Biochemist: The target is the TnpA transposase from Legionella: MPKYHLILNLPGFSIVKVRGYQPLILEVTYNRLARCSHCQSKRVRKKSSYIRRVHHELIGHRRSILRFKAYKLYCHTCYRYGNQQFPGINKHQRATWRAQAAVFHEHSRGVSQKDLSERYKQGKATIERWYQRHYEEQHRELINKPCPIVLGIKE

The starting design is a 69-residue minibinder: DEEKELLKLIEKYISYNILENFKRVIKENKNYKEYIESLKLLIELSEDKKELEILKKMYKFFIKKLKSQ

Computed backbone of the complex, before any changes:
Amino acid sequence: MPKYHLILNLPGFSIVKVRGYQPLILEVTYNRLARCSHCQSKRVRKKSSYIRRVHHELIGHRRSILRFKAYKLYCHTCYRYGNQQFPGINKHQRATWRAQAAVFHEHSRGVSQKDLSERYKQGKATIERWYQRHYEEQHRELINKPCPIVLGIKE
Amino acid sequence: DEEKELLKLIEKYISYNILENFKRVIKENKNYKEYIESLKLLIELSEDKKELEILKKMYKFFIKKLKSQ
Repeated sequence: MPKYHLILNLPGFSIVKVRGYQPLILEVTYNRLARCSHCQSKRVRKKSSYIRRVHHELIGHRRSILRFKAYKLYCHTCYRYGNQQFPGINKHQRATWRAQAAVFHEHSRGVSQKDLSERYKQGKATIERWYQRHYEEQHRELINKPCPIVLGIKE
Repeated sequence: DEEKELLKLIEKYISYNILENFKRVIKENKNYKEYIESLKLLIELSEDKKELEILKKMYKFFIKKLKSQ
């Protein structure tokens, strides 16, 4: 089993192969047992697989894309289907939490959305979505506190 | 000191990801070998002279830390 790679900084993932240059393609594996997304039971069966490609934070000045196999699961405890969940990557999202945090941090320090769009090769709308998702994640952790942007306090 | 100087250089010239990893490895005071191997990979892939200079300083810093354990 490939060991956890500190530079990747994603729980349970290990780098199998690095290829490409810009972007770097990080072929990774998830080494923890799959659990049901509804009840967290270990009593799951892998039904089908698919490849995910997710934008990760910059490694130095280079874009990085994670490539890994993910599974649709059937739970024998709650009798439901669900996509495998990964710490640091939401289902259906094409960016890791770390990428969204990096965009938020850089923008908060004065890097324009135009510059971030160029760095990540993503449209301004995508950069704005990554910024908003991280902002919302921080405020959701604070439990029931209104988010100024979401509530339109300035409107 | 050398750690604080490196923190400033990494923040200014490298990236958020590398800065956070540097801080974490120092705080945990372990896994220096794995981080050194990651730095070797980054050094091999780097084509930016300033980035390369700083990555090499980080490498030397962690080699010293590893030897002092």

How does it sit?

Structural biologist: It has no reliable placement on the target. Every structure and effect we discuss is predicted, and none rests on binding measurements.

Biochemist: Which way does affinity move with K12E+N17S+E47R?

Structural biologist: Upward, in the prediction. The binder now settles into place. Its Ser17, in helix 2, hydrogen-bonds to target Asn9 and Glu57, and its loop residue Arg47 rests on target Tyr21. Glu12, in helix 1, finds no lasting partner. No single edit can take the credit, and all three enter the working design.

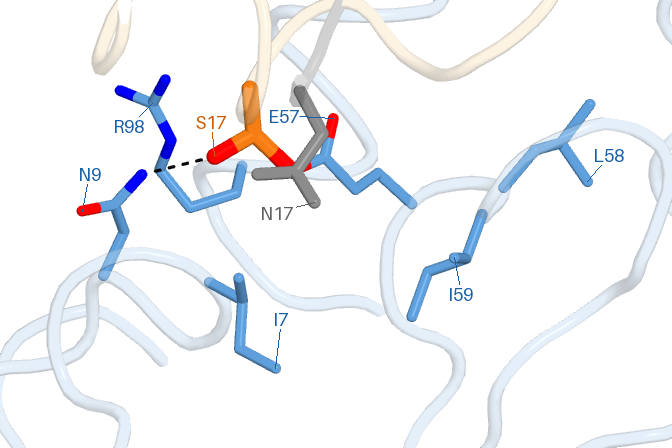
N17S near target Asn9, Glu57 and Arg98, with the old side chain gray, the new one orange and target residues blue. Only one of the repeated predictions is pictured each time, with dashes for its possible hydrogen bonds; only those that persist from model to model count as bonds in the text.

Biochemist: Would N31F+L42I hurt binding?

Structural biologist: Yes, it's predicted to hurt. In the working design, loop residue Asn31 grazes target Met1 and Leu6, while Leu42 in helix 3 packs against target Ile7. The variant has no dependable pose, and either edit could be responsible. Both are dropped.

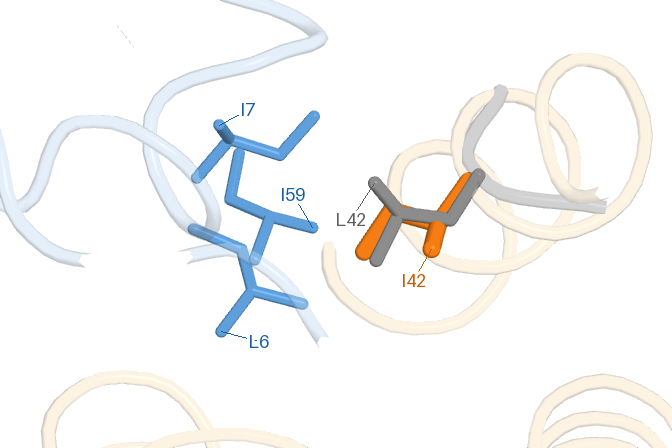
L42I beside target Leu6, Ile7 and Ile59.

Biochemist: Does Y13S+N31F+R47I strengthen, weaken or preserve binding?

Structural biologist: Weakens it, by this estimate. Binder Tyr13 only brushes target Gly60, Asn31 is similarly peripheral, and Arg47 leans on target Tyr21. With all three replaced, the placement becomes uncertain. N31F recurs but never appears alone, so I can't blame it. None is kept.

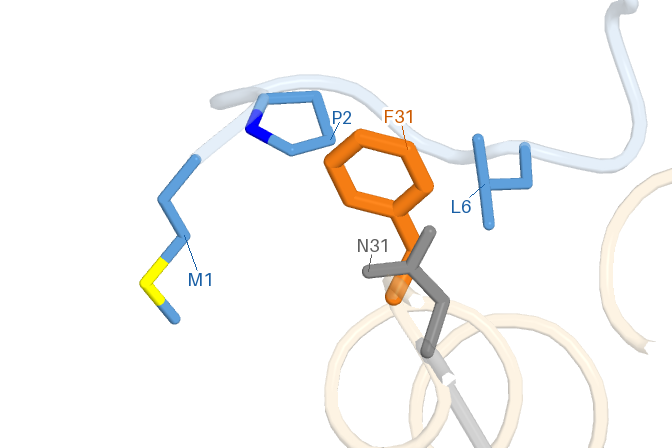
N31F beside target Met1, Pro2 and Leu6.

Biochemist: Does E34G+S46G bind more tightly or more loosely than the working design?

Structural biologist: More loosely, as modelled, with no clear pose, so we leave it. Glu34 in helix 3 lies against target Met1 and His5, and loop residue Ser46 skims target Arg62. Glycines remove those side chains and add flexibility, which may loosen the helix.

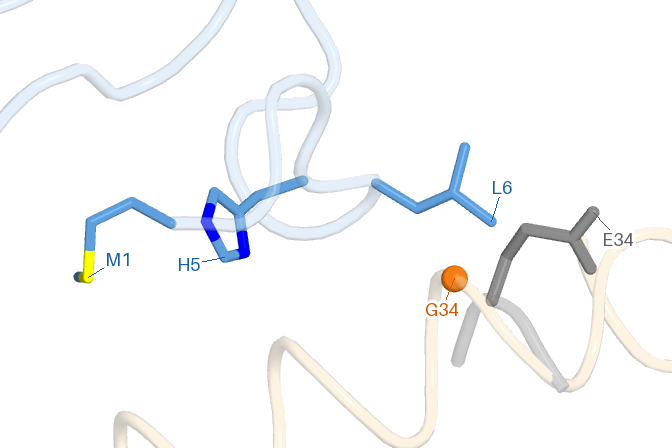
E34G beside target Met1, His5 and Leu6.

Biochemist: How does R47N change affinity?

Structural biologist: The prediction lowers it. Arg47 packs on target Tyr21, whereas with asparagine the binder has no settled position. A short polar amide probably offers that ring less nonpolar surface than arginine's long chain does. Arginine stays.

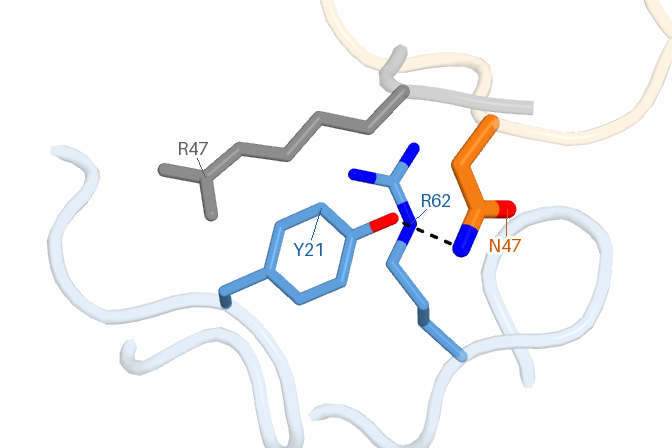
R47N beside target Tyr21 and Arg62.

Biochemist: Should I worry about S15F+D48I?

Structural biologist: Yes, binding is predicted to worsen sharply. Both are lightly engaged loop residues: Ser15 by target Glu57, Leu58 and Gly60, and Asp48 by target Tyr21. The variant has no trustworthy pose and is discarded. Phenylalanine might crowd the target's loop, but the edits can't be separated.

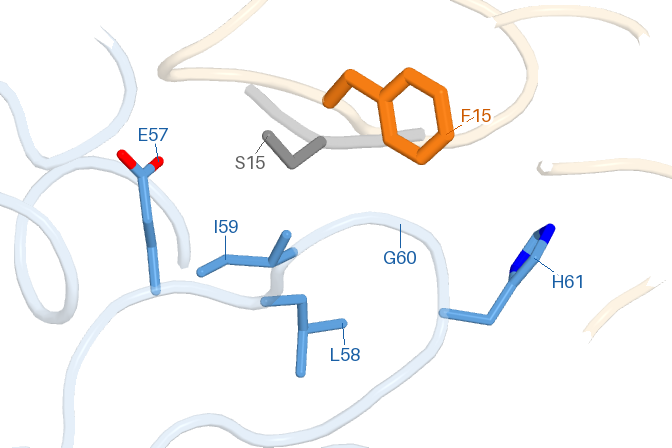
S15F beside the target loop from Glu57 to His61.

Biochemist: Where does S38F take affinity?

Structural biologist: Downward, by the calculation. Ser38 in helix 3 sits against target Ile7, and phenylalanine leaves the docking unresolved. A greasy ring might seem to suit isoleucine, but I infer there is too little room. Serine remains.

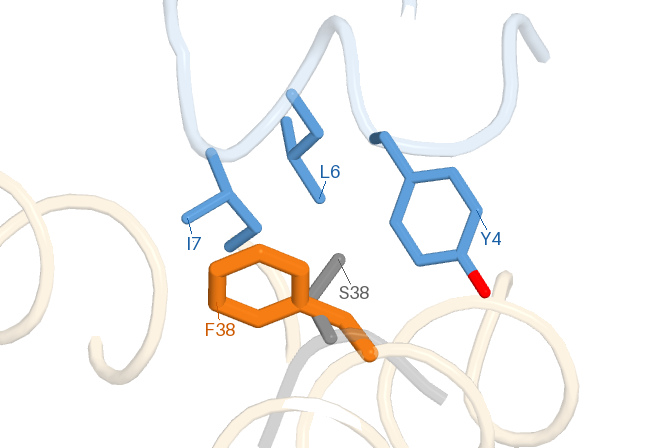
S38F beside target Tyr4, Leu6 and Ile7.

Biochemist: Would Y16L harm the binder's grip?

Structural biologist: No, it's predicted to help. Tyr16 in helix 2 lies on target Ala101, Ala102 and His105. Leucine keeps the His105 contact and gains a backbone hydrogen bond to target Glu57, although binder Ser17 stops packing against that glutamate. Perhaps the smaller hydrophobe lets the backbone seat better. Leu16 joins the working design.

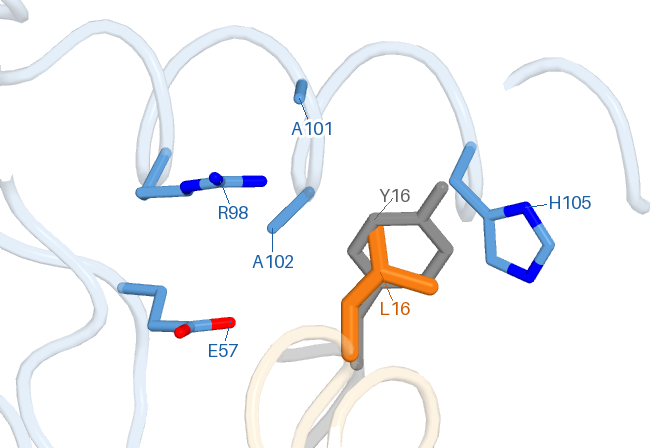
Y16L among target Glu57, Ala101, Ala102 and His105.

Biochemist: What's your estimate for S38E: stronger, weaker or preserved?

Structural biologist: Much weaker, by this estimate. Where serine packs on target Ile7, glutamate reaches target His5 and Leu6, hydrogen-bonding to His5 and the Leu6 and Ile7 backbone. But binder Leu16 loses its bond to target Glu57, and binder Glu34 and Leu41 leave target Met1 and Tyr4. The longer, charged side chain seems to displace the interface, so it isn't kept.

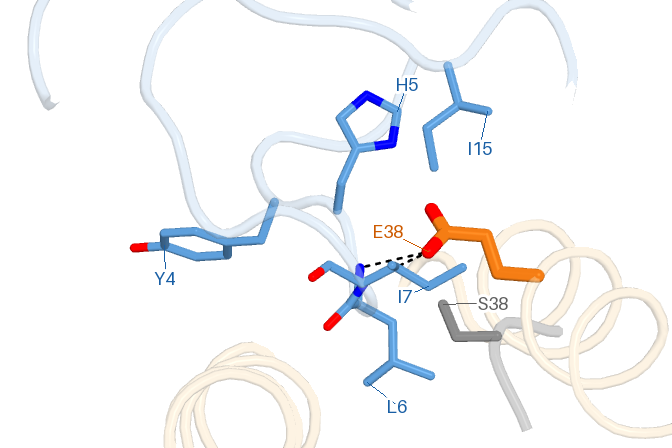
S38E beside target Tyr4, His5, Leu6 and Ile7.

Biochemist: Is the L41S variant tighter or looser?

Structural biologist: Far looser, in the prediction, so leucine stays. Leu41 in helix 3 packs against target Tyr4, and with serine no convincing pose remains. That ring apparently needs a substantial hydrophobic partner.

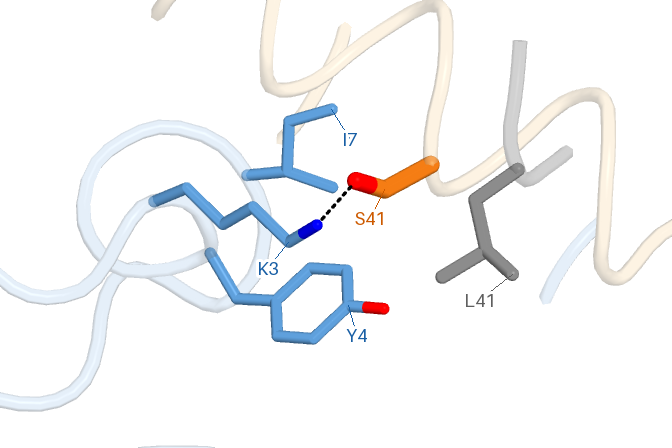
L41S beside target Lys3, Tyr4 and Ile7.

Biochemist: What does L45I do to affinity?

Structural biologist: It raises the computed affinity. Leu45 in helix 3 touches target Val18, and its backbone hydrogen-bonds to target Arg62. Isoleucine keeps both and also reaches target Leu24, suggesting that its branching fits these hydrophobic strand residues better. Binder Leu41 also gains target Val18, and Ser17 gains a hydrogen bond to target Arg98. Ile45 is carried forward.

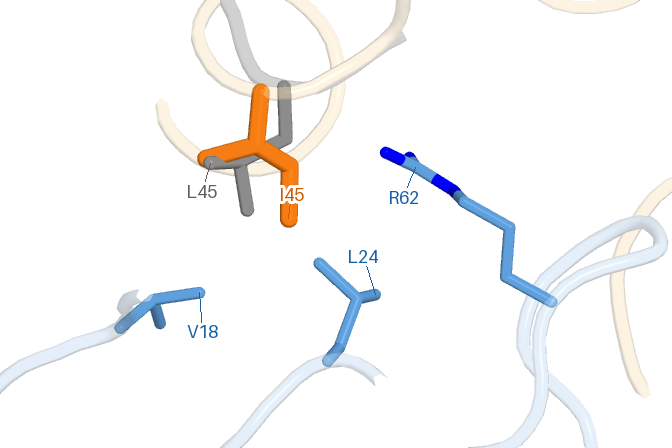
L45I beside target Val18, Leu24 and Arg62.

Biochemist: With Ile45 in place, is S38E a concern?

Structural biologist: Yes, predicted binding again falls steeply. Glutamate trades serine's packing on target Ile7 for hydrogen bonds to target His5 and the Leu6 backbone. Meanwhile binder Ser17 loses its bond to target Arg98, and binder Glu11 stops packing on target Arg109. New local bonds don't guarantee a better interface, and we keep serine.

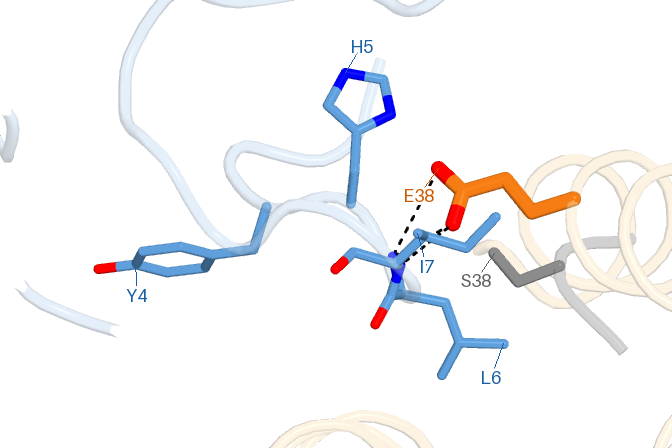
S38E in the Ile45 background, beside target His5, Leu6 and Ile7.

Biochemist: Which direction does affinity go with S15G?

Structural biologist: Nowhere much; the predicted value stays about level. Glycine brushes target Glu57 and Leu58 just as serine does, so the hydroxyl seems dispensable. Binder Ser17 loses its bond to target Arg98 without evident cost. The working design is unchanged.

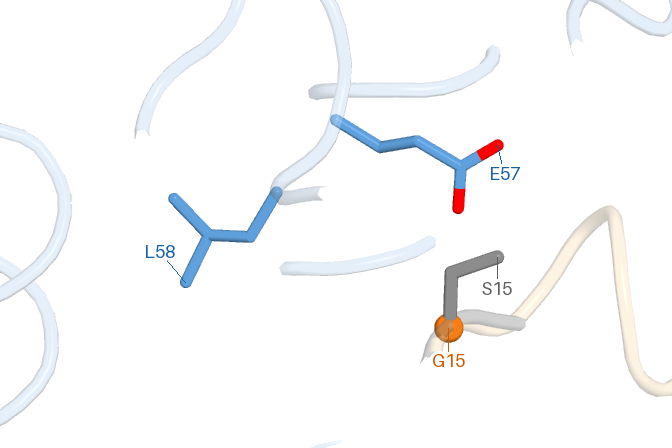
S15G beside target Glu57 and Leu58.

Biochemist: Would I14N hurt?

Structural biologist: Yes, the calculation says so. Ile14 in helix 1 makes a backbone-to-backbone hydrogen bond with target Gly60. Asparagine loses it and only grazes that area. Binder Glu11 also loses its hydrogen bond to target His105 and its salt bridge to target Arg109. Isoleucine's nonpolar bulk may hold this helix in position, and it stays.

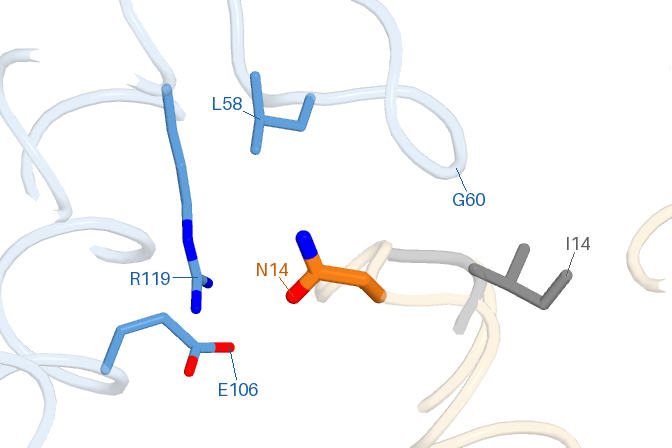
I14N among target Leu58, Gly60, Glu106 and Arg119.

Biochemist: Does E12Y+N21F strengthen, weaken or preserve the interaction?

Structural biologist: Weakens it greatly, by this estimate. Glu12 just reaches target Arg109, while tyrosine has no steady partner. Asn21 in helix 2 hydrogen-bonds to the backbone of target Leu6. Phenylalanine packs on target Leu6 and Asn9 but cannot make that bond, and binder Leu16 loses its hold on target Glu57 and Ala101. Either edit may contribute, and neither is kept.

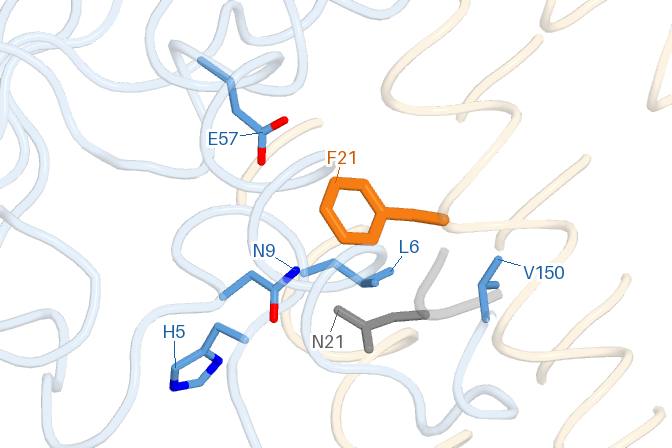
N21F beside target His5, Leu6, Asn9 and Glu57.

Biochemist: Does S17H bind more tightly or more loosely?

Structural biologist: Much more loosely, as modelled. Ser17 nestles against target Asn9 and hydrogen-bonds to target Glu57 and Arg98. With histidine, the binder has no reliable placement. Its ring can hydrogen-bond too, but is probably too large for this polar niche. Serine stays.

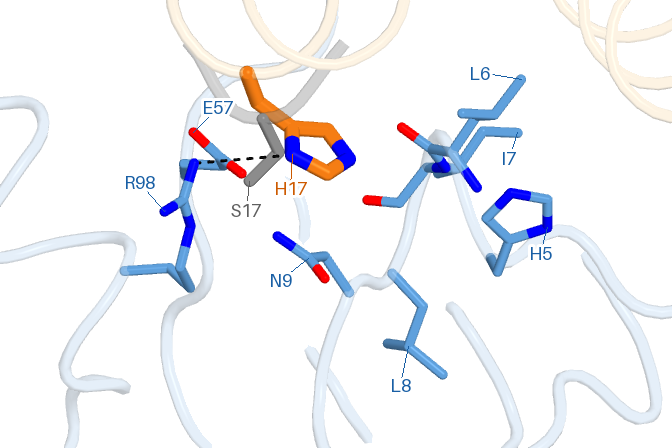
S17H among target Asn9, Glu57 and Arg98.

Biochemist: How does E37N+R47V change affinity?

Structural biologist: It raises it, in the prediction. Position 37 in helix 3 only skims target Tyr4, before and after. Val47 keeps arginine's contact with target Tyr21 and adds packing on target Arg62, while binder Ile18 gains target Ile7. Removing a positive charge near Arg62 could help, but neither edit is isolated. Both are kept.

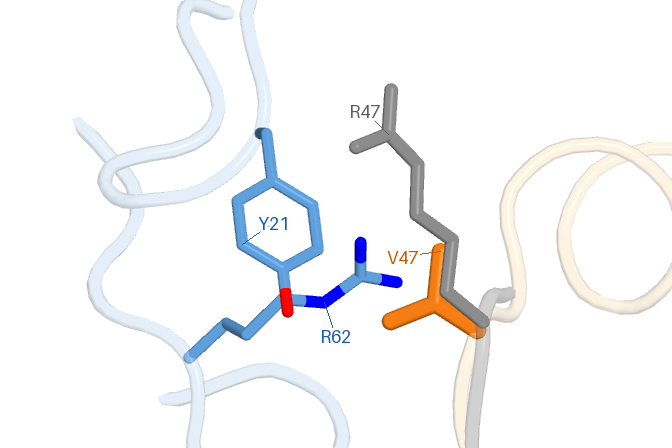
R47V beside target Tyr21 and Arg62.

Biochemist: Which design comes out best overall?

Structural biologist: That last variant, carrying K12E+Y16L+N17S+E37N+L45I+R47V. It has a confidently modelled interface and is predicted to bind far better than the start.

Its sequence is: DEEKELLKLIEEYISLSILENFKRVIKENKNYKEYINSLKLLIEISVDKKELEILKKMYKFFIKKLKSQ

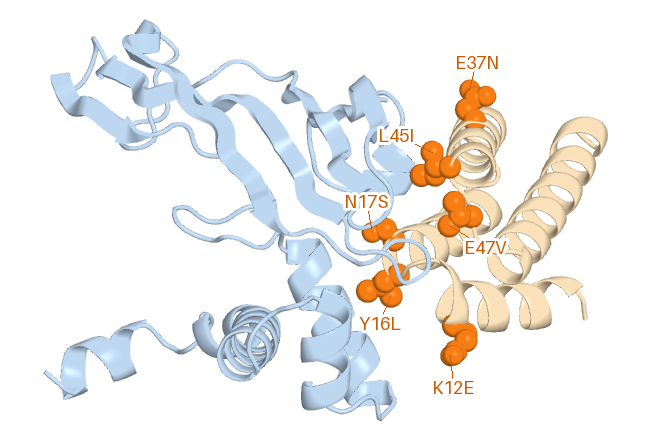
The final complex, with the target pale blue, the binder pale orange and side chains that differ from the start as orange spheres.

Biochemist: So what does this target want from a binder?

Structural biologist: The predictions favor hydrophobic packing flanked by well-placed polar groups. Binder Leu41, Leu42 and Ile45 cover target Tyr4, Ile7, Val18 and Leu24, with a small serine at 38. Val47 meets target Tyr21 and Arg62, although its own contribution is uncertain.

In helix 2, they favor leucine at 16 against target Ala101, Ala102 and His105, and a compact serine at 17 bonding to target Glu57 and Arg98. Binder Asn21 bonds to the target's Leu6 backbone, and Ile14 pairs with the backbone of target Gly60. Acidic side chains form salt bridges to the target's arginines: Glu11 and Glu12 to Arg109, Glu20 to Arg98, and Glu51 to Arg62.

The predictions argue against histidine at 17, phenylalanine or glutamate at 38, serine at 41, and asparagine at 14 or 47. In short, they favor keeping the tight spots small and the hydrophobic anchors nonpolar.